# Mutating a minibinder against a Kocuria PTS IIA subunit

The target is the IIA subunit of a glucose-subfamily PTS system from Kocuria.

Target sequence: MSLQIRVPFAGRIMGLDEVPDPVFAQGMVGAGLALMPADDAATVEVVAPVAGTVLKAMPHAIALIAEDGTGILVHVGLDTVGLKGRGFEVLVEKKQAVQPGDPMLRVDAAVVREAGLSLCTPVVAMDTAPERLELEAAAGAHVEALGPLFALQPAP

Starting binder sequence: KSISERLQRLARLIREFAKNPQLFVKFSDTIYFIIGLITGDEKFMAKLKKYFDKVKKDILEGRENAEETLEDLVKFIEKYADEKEKLE

Computed backbone of the complex, before any changes:
Amino acid sequence: MSLQIRVPFAGRIMGLDEVPDPVFAQGMVGAGLALMPADDAATVEVVAPVAGTVLKAMPHAIALIAEDGTGILVHVGLDTVGLKGRGFEVLVEKKQAVQPGDPMLRVDAAVVREAGLSLCTPVVAMDTAPERLELEAAAGAHVEALGPLFALQPAP
Amino acid sequence: KSISERLQRLARLIREFAKNPQLFVKFSDTIYFIIGLITGDEKFMAKLKKYFDKVKKDILEGRENAEETLEDLVKFIEKYADEKEKLE
């Protein structure tokens, strides 16, 4: 049974290896894709990409434990922890159960852009080999919230 | 990958930033967050935060000892990783 990961907000797909942050690009976290919201987005509404339980909720990042035990990280922006929560509203808390589409974060894109920071958002299956991913969105493609992003094959 | 192996990889990445300390400032908060997810160890993370904050402060203030404090941070992570390997 594969685990379906859905798009957490509308945007443009980037390969994870194209993210200008070596923690993500070098696979230190796991395998996945990244998303960039539209240049003119005023607000980014980040929704749960999979059913699960919140492992950790920070203004710039939410980690979920999916039904199969896989950690799924949505890390909004690069260097955005430096904003100390400015521009971010956390809508979930640790141990909260979520379903795909449940709101998790609301981001004021102007605050992030005015700080000179990127909204590039890695979506990563933690501690997961790339061979387990079945990509469902191509780099450069525009995608809508809840559309297919990638599936995880069962662990062998 | 074991917790030890994952922490050792992150420690090596941090050590590489000694050649360009501004990269530590840029990426350190992501690394700290990820170590927290990997370890789930609140006591370790509280101590680790002090090392991260010290290195960032030294780099941002242009202090001569910044490379030394960065190496102290790396060794702290490596020591923890080694201890986890021995327990498991």
């Amino acid at each position: 049974m594969s685990l379906q990961i859905r798009v957490p907000f509308a945007g443009r797909i980037m390969g994870l290896d194209e993210v200008p942050d070596p923690v993500f690009a070098q696979g230190m976290v796991g395998a996945g894709l990244a998303l960039m919201p539209a240049d003119d987005a005023a607000t980014v509404e980040v929704v749960a990409p999979v059913a699960g339980t919140v492992l950790k909720a920070m203004p710039h990042a939410i980690a979920l434990i999916a039904e199969d035990g896989t950690g799924i990280l949505v890390h909004v922006g690069l260097d955005t922890v430096g904003l100390k929560g400015r521009g971010f509203e956390v809508l979930v808390e640790k141990k909260q159960a979520v379903q795909p589409g449940d709101p998790m974060l609301r981001v004021d894109a102007a605050v992030v852009r005015e700080a000179g920071l990127s909204l590039c958002t890695p979506v990563v299956a933690m501690d997961t080999a790339p061979e387990r991913l079945e990509l469902e969105a191509a780099a450069g493609a525009h995608v809508e919230a809840l559309g297919p992003l990638f599936a995880l094959q069962p662990a062998p | 990958k074991s917790i030890s192996e994952r922490l050792q990889r992150l420690a090596r990445l941090i050590r590489e930033f000694a050649k360009n300390p501004q990269l530590f400032v840029k990426f350190s908060d992501t690394i700290y967050f990820i170590i927290g997810l990997i370890t789930g160890d609140e006591k370790f993370m509280a101590k680790l935060k002090k090392y991260f904050d010290k290195v960032k402060k030294d780099i941002l203030e242009g202090r001569e000892n910044a490379e030394e404090t960065l190496e102290d941070l790396v060794k702290f992570i490596e020591k923890y990783a080694d201890e986890k390997e021995k327990l498991e």

All structures and binding effects described here are computed, not measured.

## Round 1: L13E

L13E is predicted to impair binding relative to the starting design, our incumbent. In the binder's first helix, L13 lies against target P22, V23 and M28, whereas glutamate keeps only M28. A carboxylate is costly to strip of water and probably suits this nonpolar patch poorly. Elsewhere, binder T30 gains a hydrogen bond to target D21, while binder F33 loses target K56.

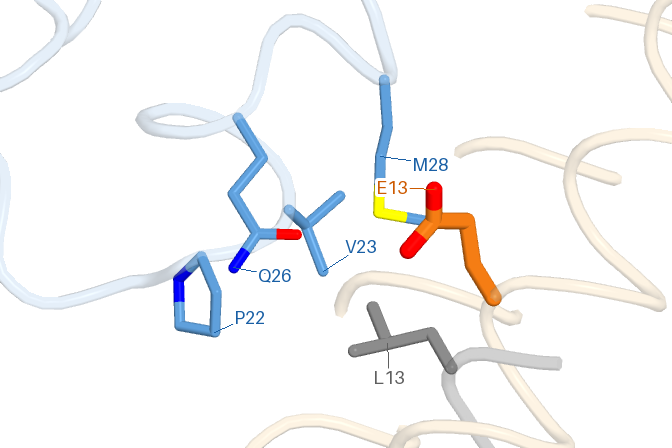
L13E beside target P22, V23 and M28, with the old side chain gray, the new one orange and target residues blue. In every panel, a dashed line is a polar contact in that particular model; the text follows the consensus of the predictions, so the two can differ.

## Round 2: F27M

The calculation strongly disfavors F27M. From the binder's second helix, F27 covers target P20, D21 and P22. Methionine gives up P20, and binder L13 also loses P22 and V23. Aromatic faces stack well against prolines, so a flexible chain may be a poor substitute even though it is hydrophobic.

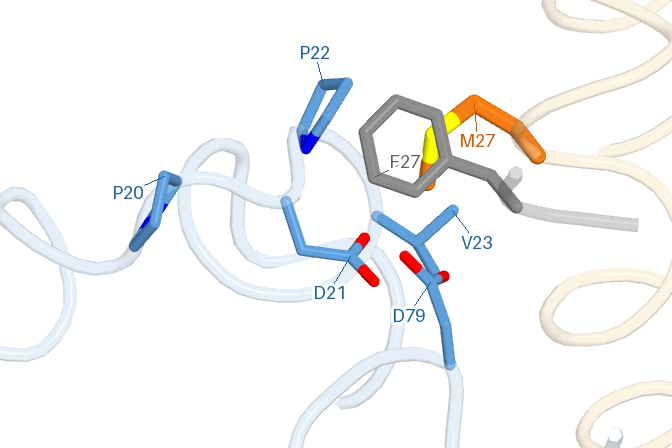
F27M with target P20, D21, P22 and V23.

## Round 3: K26Q

K26Q is predicted to be neutral, and the incumbent stays. Binder K26, in the second helix, forms a salt bridge with target D79, which glutamine only grazes. The bridge appears dispensable, perhaps because water competes effectively for both charges.

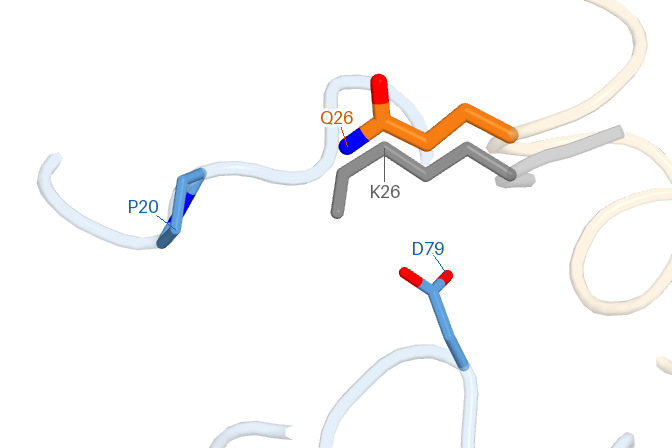
K26Q near target P20 and D79.

## Round 4: F33L and L37F

Together, F33L and L37F come out behind in the prediction. Both positions are in the binder's second helix. F33 originally rests on target K56, M58, A61, L73 and H75, and L37 on K56, A63, L73 and M126, mostly strand residues.

After the swap the binder shifts, with L33 meeting target L55 and M126 and F37 meeting G71. Binder F27 gains target V23, but binder R6, L13 and T30 each lose a partner. The placement of large and small side chains seems to matter, though neither mutation can be blamed individually.

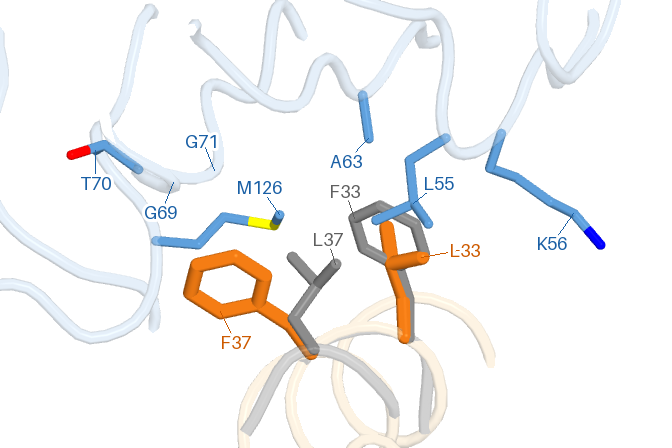
F33L and L37F near target L55, K56, G71 and M126, with the old binder laid onto the new pose.

## Round 5: L37K

L37K is predicted to be severely deleterious. No reliable binding pose emerges, so the lysine's contacts are unknown. The leucine it replaces sits among target A63, L73, M126 and K56, and placing a positive charge on a largely nonpolar surface beside another lysine is plausibly costly.

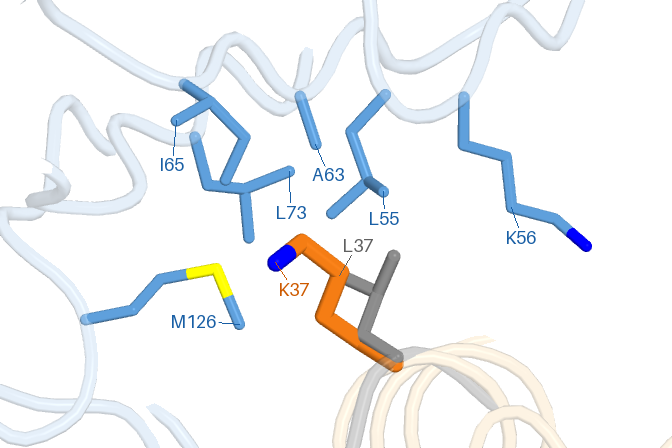
L37K near target K56, A63, L73 and M126, with the variant laid onto the earlier design's pose.

## Round 6: R9F

R9F falls far behind in the prediction. Binder R9, in the first helix, lies along target M28 and hydrogen-bonds to the backbone of Q26. Phenylalanine still touches M28 but cannot donate that bond. Binder L10 and L13 also lose M28, suggesting that the ring disturbs how the helix sits.

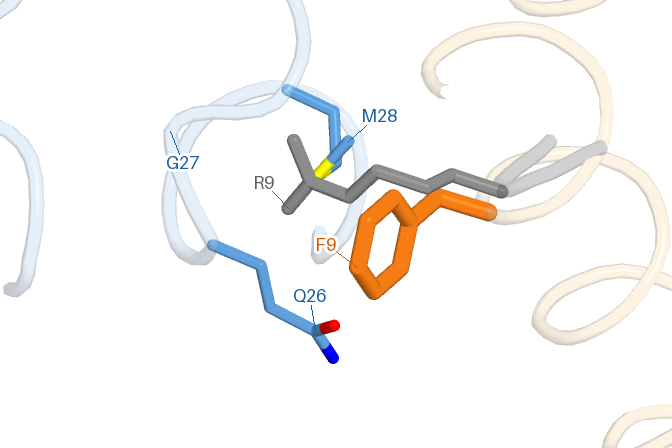
R9F with target Q26, G27 and M28.

## Round 7: K26E

The calculation disfavors K26E. The salt bridge to target D79 gives way to a marginal contact, while binder T30 gains a hydrogen bond to target D21. Since glutamine lost the bridge without penalty, a likelier cause is repulsion between glutamate and D79.

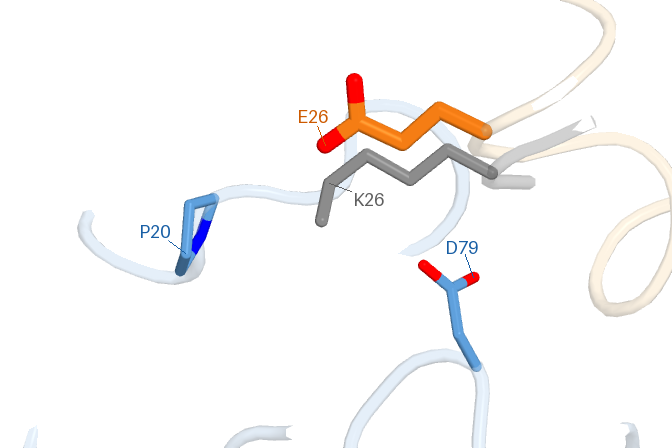
K26E near target P20 and D79.

## Round 8: R9I

R9I is predicted to impair binding, though less than R9F. Isoleucine retains target M28 but loses the bond to the Q26 backbone, and binder L13 loses target V23. Both replacements suggest that nonpolar contact alone cannot do the job of arginine's long chain and polar tip.

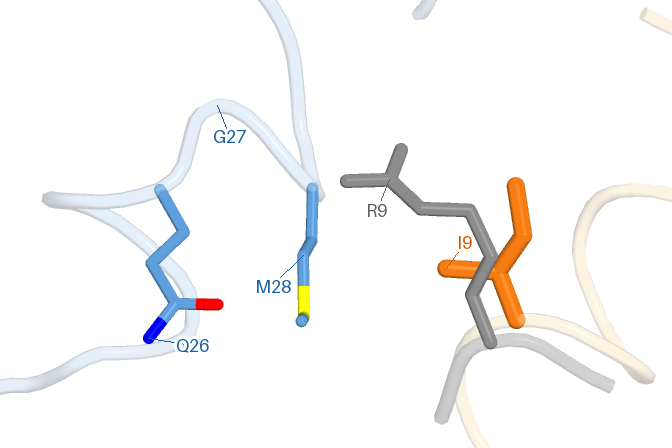
R9I with target Q26, G27 and M28.

## Round 9: K26Y

K26Y comes out behind the incumbent in the prediction. Tyrosine only brushes target D79, much as glutamine did, so the contacts do not explain why it fares worse.

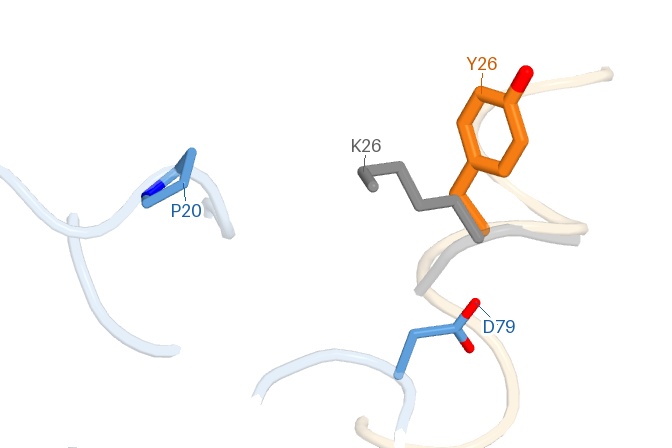
K26Y near target P20 and D79.

## Round 10: L37I

L37I is predicted to be deleterious. Isoleucine keeps target M126 but loses K56, A63 and L73. It is an isomer of leucine that branches closer to the backbone, so this site probably selects for shape as well as hydrophobicity.

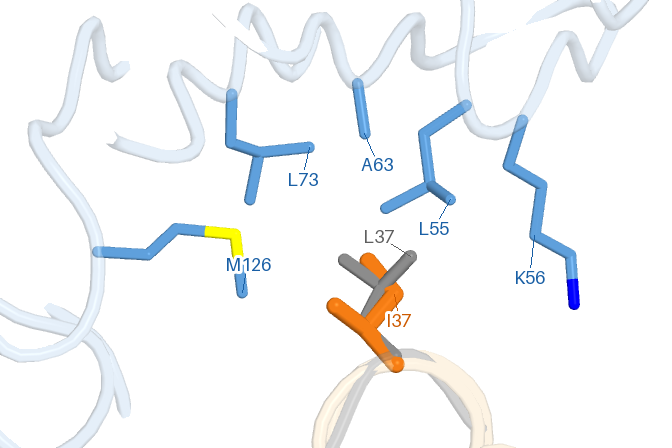
L37I with target K56, A63, L73 and M126.

## Round 11: L13K and D29T

The pair L13K and D29T is disfavored by the calculation. In the binder's second helix, threonine preserves the contact that D29 makes with target V81. Lysine at 13, like glutamate earlier, keeps target M28 but loses P22 and V23, and binder R9 loses its backbone hydrogen bond. This pattern casts suspicion on L13K, although the mutations are not tested separately.

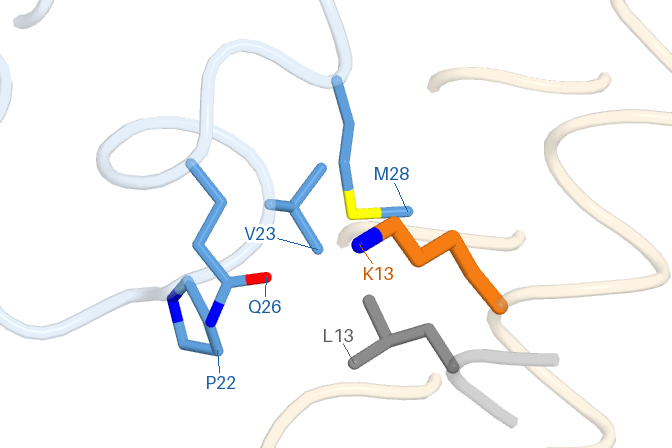
L13K with target P22, V23 and M28.

## Round 12: F27L

F27L is predicted to impair binding sharply. Leucine touches only target P22, abandoning P20 and D21, and binder T30 loses target V23. As with methionine, a nonaromatic side chain seems unable to cover this stretch as the flat ring does.

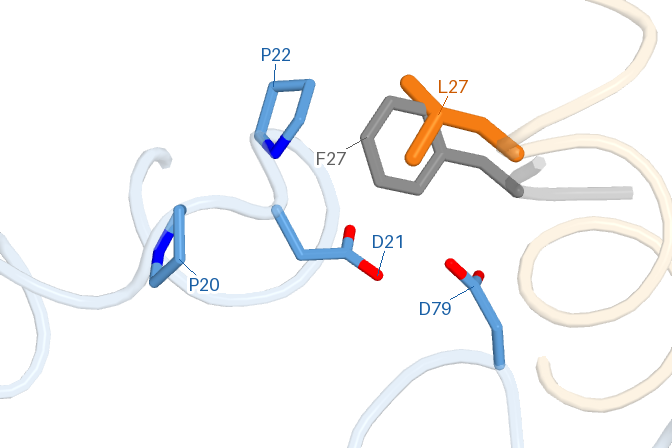
F27L with target P20, D21 and P22.

## Round 13: R9L and L13D

Combining R9L with L13D is predicted to be deleterious. Binder L9 has no lasting target contact, and D13 keeps only target M28. Binder K1 gains a salt bridge to target D127, while binder F33 loses target K56. Losing both arginine's hydrogen bond and leucine's nonpolar coverage fits earlier rounds, but their shares of the effect are unknown.

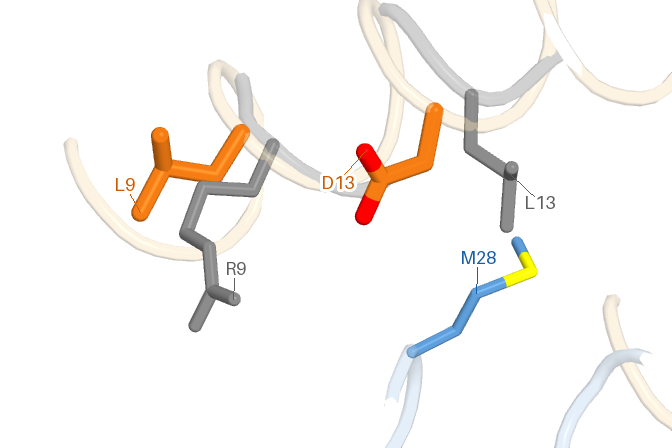
R9L and L13D near target M28, with the old binder laid onto the new pose.

## Round 14: K1S

K1S is predicted to improve binding and becomes the incumbent. At the binder's N-terminus, lysine makes only glancing contact with target D127, whereas serine engages it through a backbone hydrogen bond. The smaller side chain may let the chain end settle closer to this loop residue, which already pairs with binder R6.

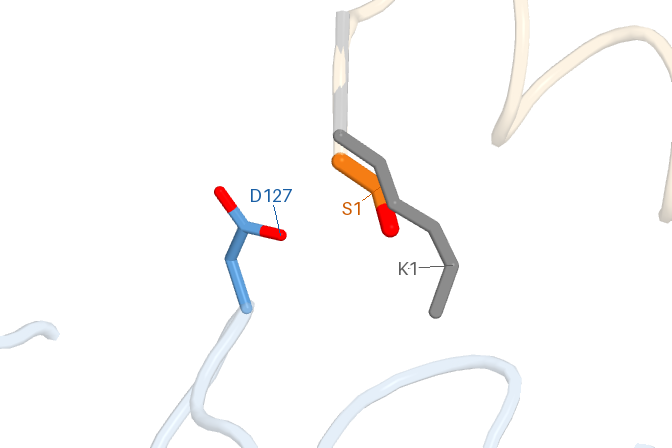
K1S beside target D127.

## Round 15: F17W and I31A

Added to the K1S design, F17W and I31A come out ahead in the prediction, and both carry forward. In the binder's first helix, F17 scarcely reaches target P22, while the larger tryptophan lies against P22 and V23. In the second helix, shortening I31 to alanine nearly removes its contact with V23.

Binder R9 also gains a hydrogen bond to the target G27 backbone, and binder T30 gains packing against target D21. Alanine may make room for the tryptophan, but the credit belongs to the pair.

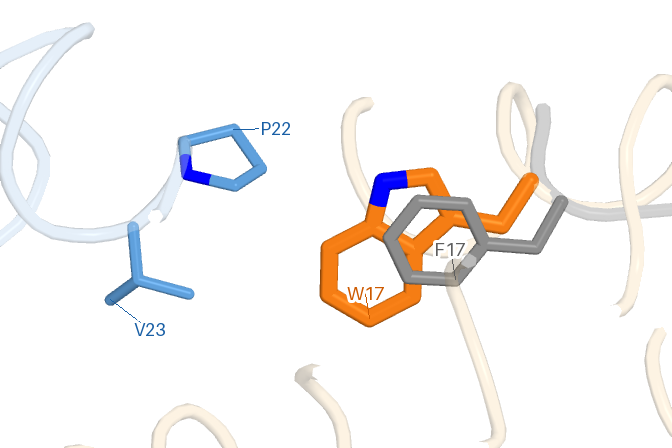
F17W with target P22 and V23.

## Round 16: F27Y and E61K

F27Y with E61K is predicted to be neutral, so neither is kept. Tyrosine preserves the contacts with target P20, D21 and P22, consistent with a preference for an aromatic ring. Position 61, in the binder's third helix, has no persistent target contact with either side chain. Binder R9 loses its bond to target G27 without an evident net cost.

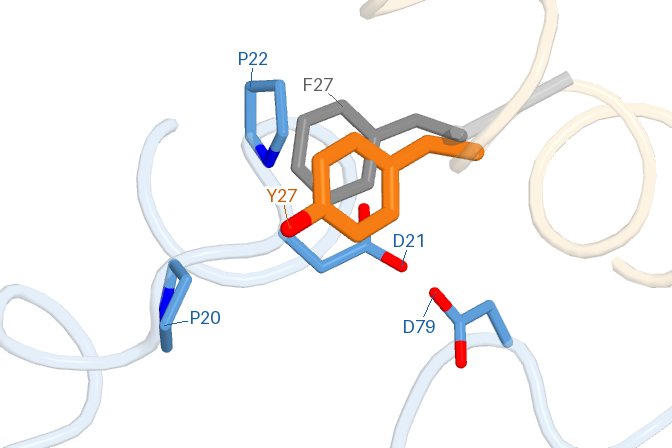
F27Y with target P20, D21 and P22.

## The final design

The best design is the incumbent from round 15, carrying K1S, F17W and I31A. It comes out far ahead of the start in the prediction, and its interface is modelled with confidence.

Final binder sequence: SSISERLQRLARLIREWAKNPQLFVKFSDTAYFIIGLITGDEKFMAKLKKYFDKVKKDILEGRENAEETLEDLVKFIEKYADEKEKLE

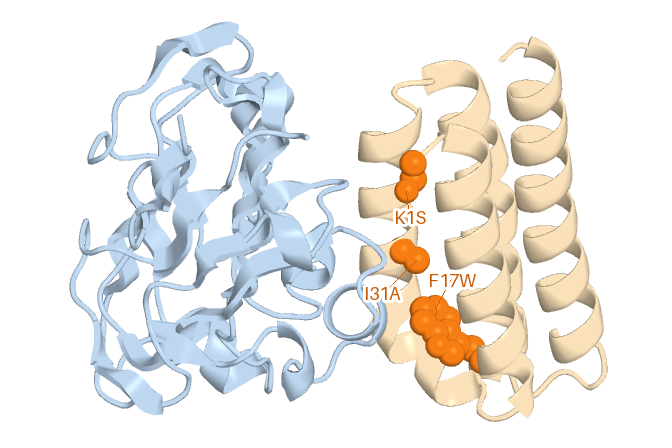
The final complex, with the target pale blue, the binder pale orange and side chains that differ from the start as orange spheres.

## What this target wants from a binder

The predictions favor nonpolar coverage of target P22, V23 and M28, supplied by binder L10, L13 and W17, with W17 tested only alongside A31. They also favor an aromatic ring at binder position 27, over target P20 to P22. On the target's strands, around K56, L73 and M126, they favor leucine at binder position 37 next to phenylalanine at 33. Binder D29, T30 and I34 add contacts, but none is tested on its own.

Among polar contacts, the calculations favor arginine at binder position 9, reaching the target backbone at Q26 or G27, and serine at position 1, joining binder R6 at target D127. The salt bridge from binder K26 appears optional and is not among the final design's contacts.

The predictions argue against charge at binder positions 13 and 37, isoleucine at 37, methionine or leucine at 27, nonpolar replacements at 9, and glutamate or tyrosine at 26.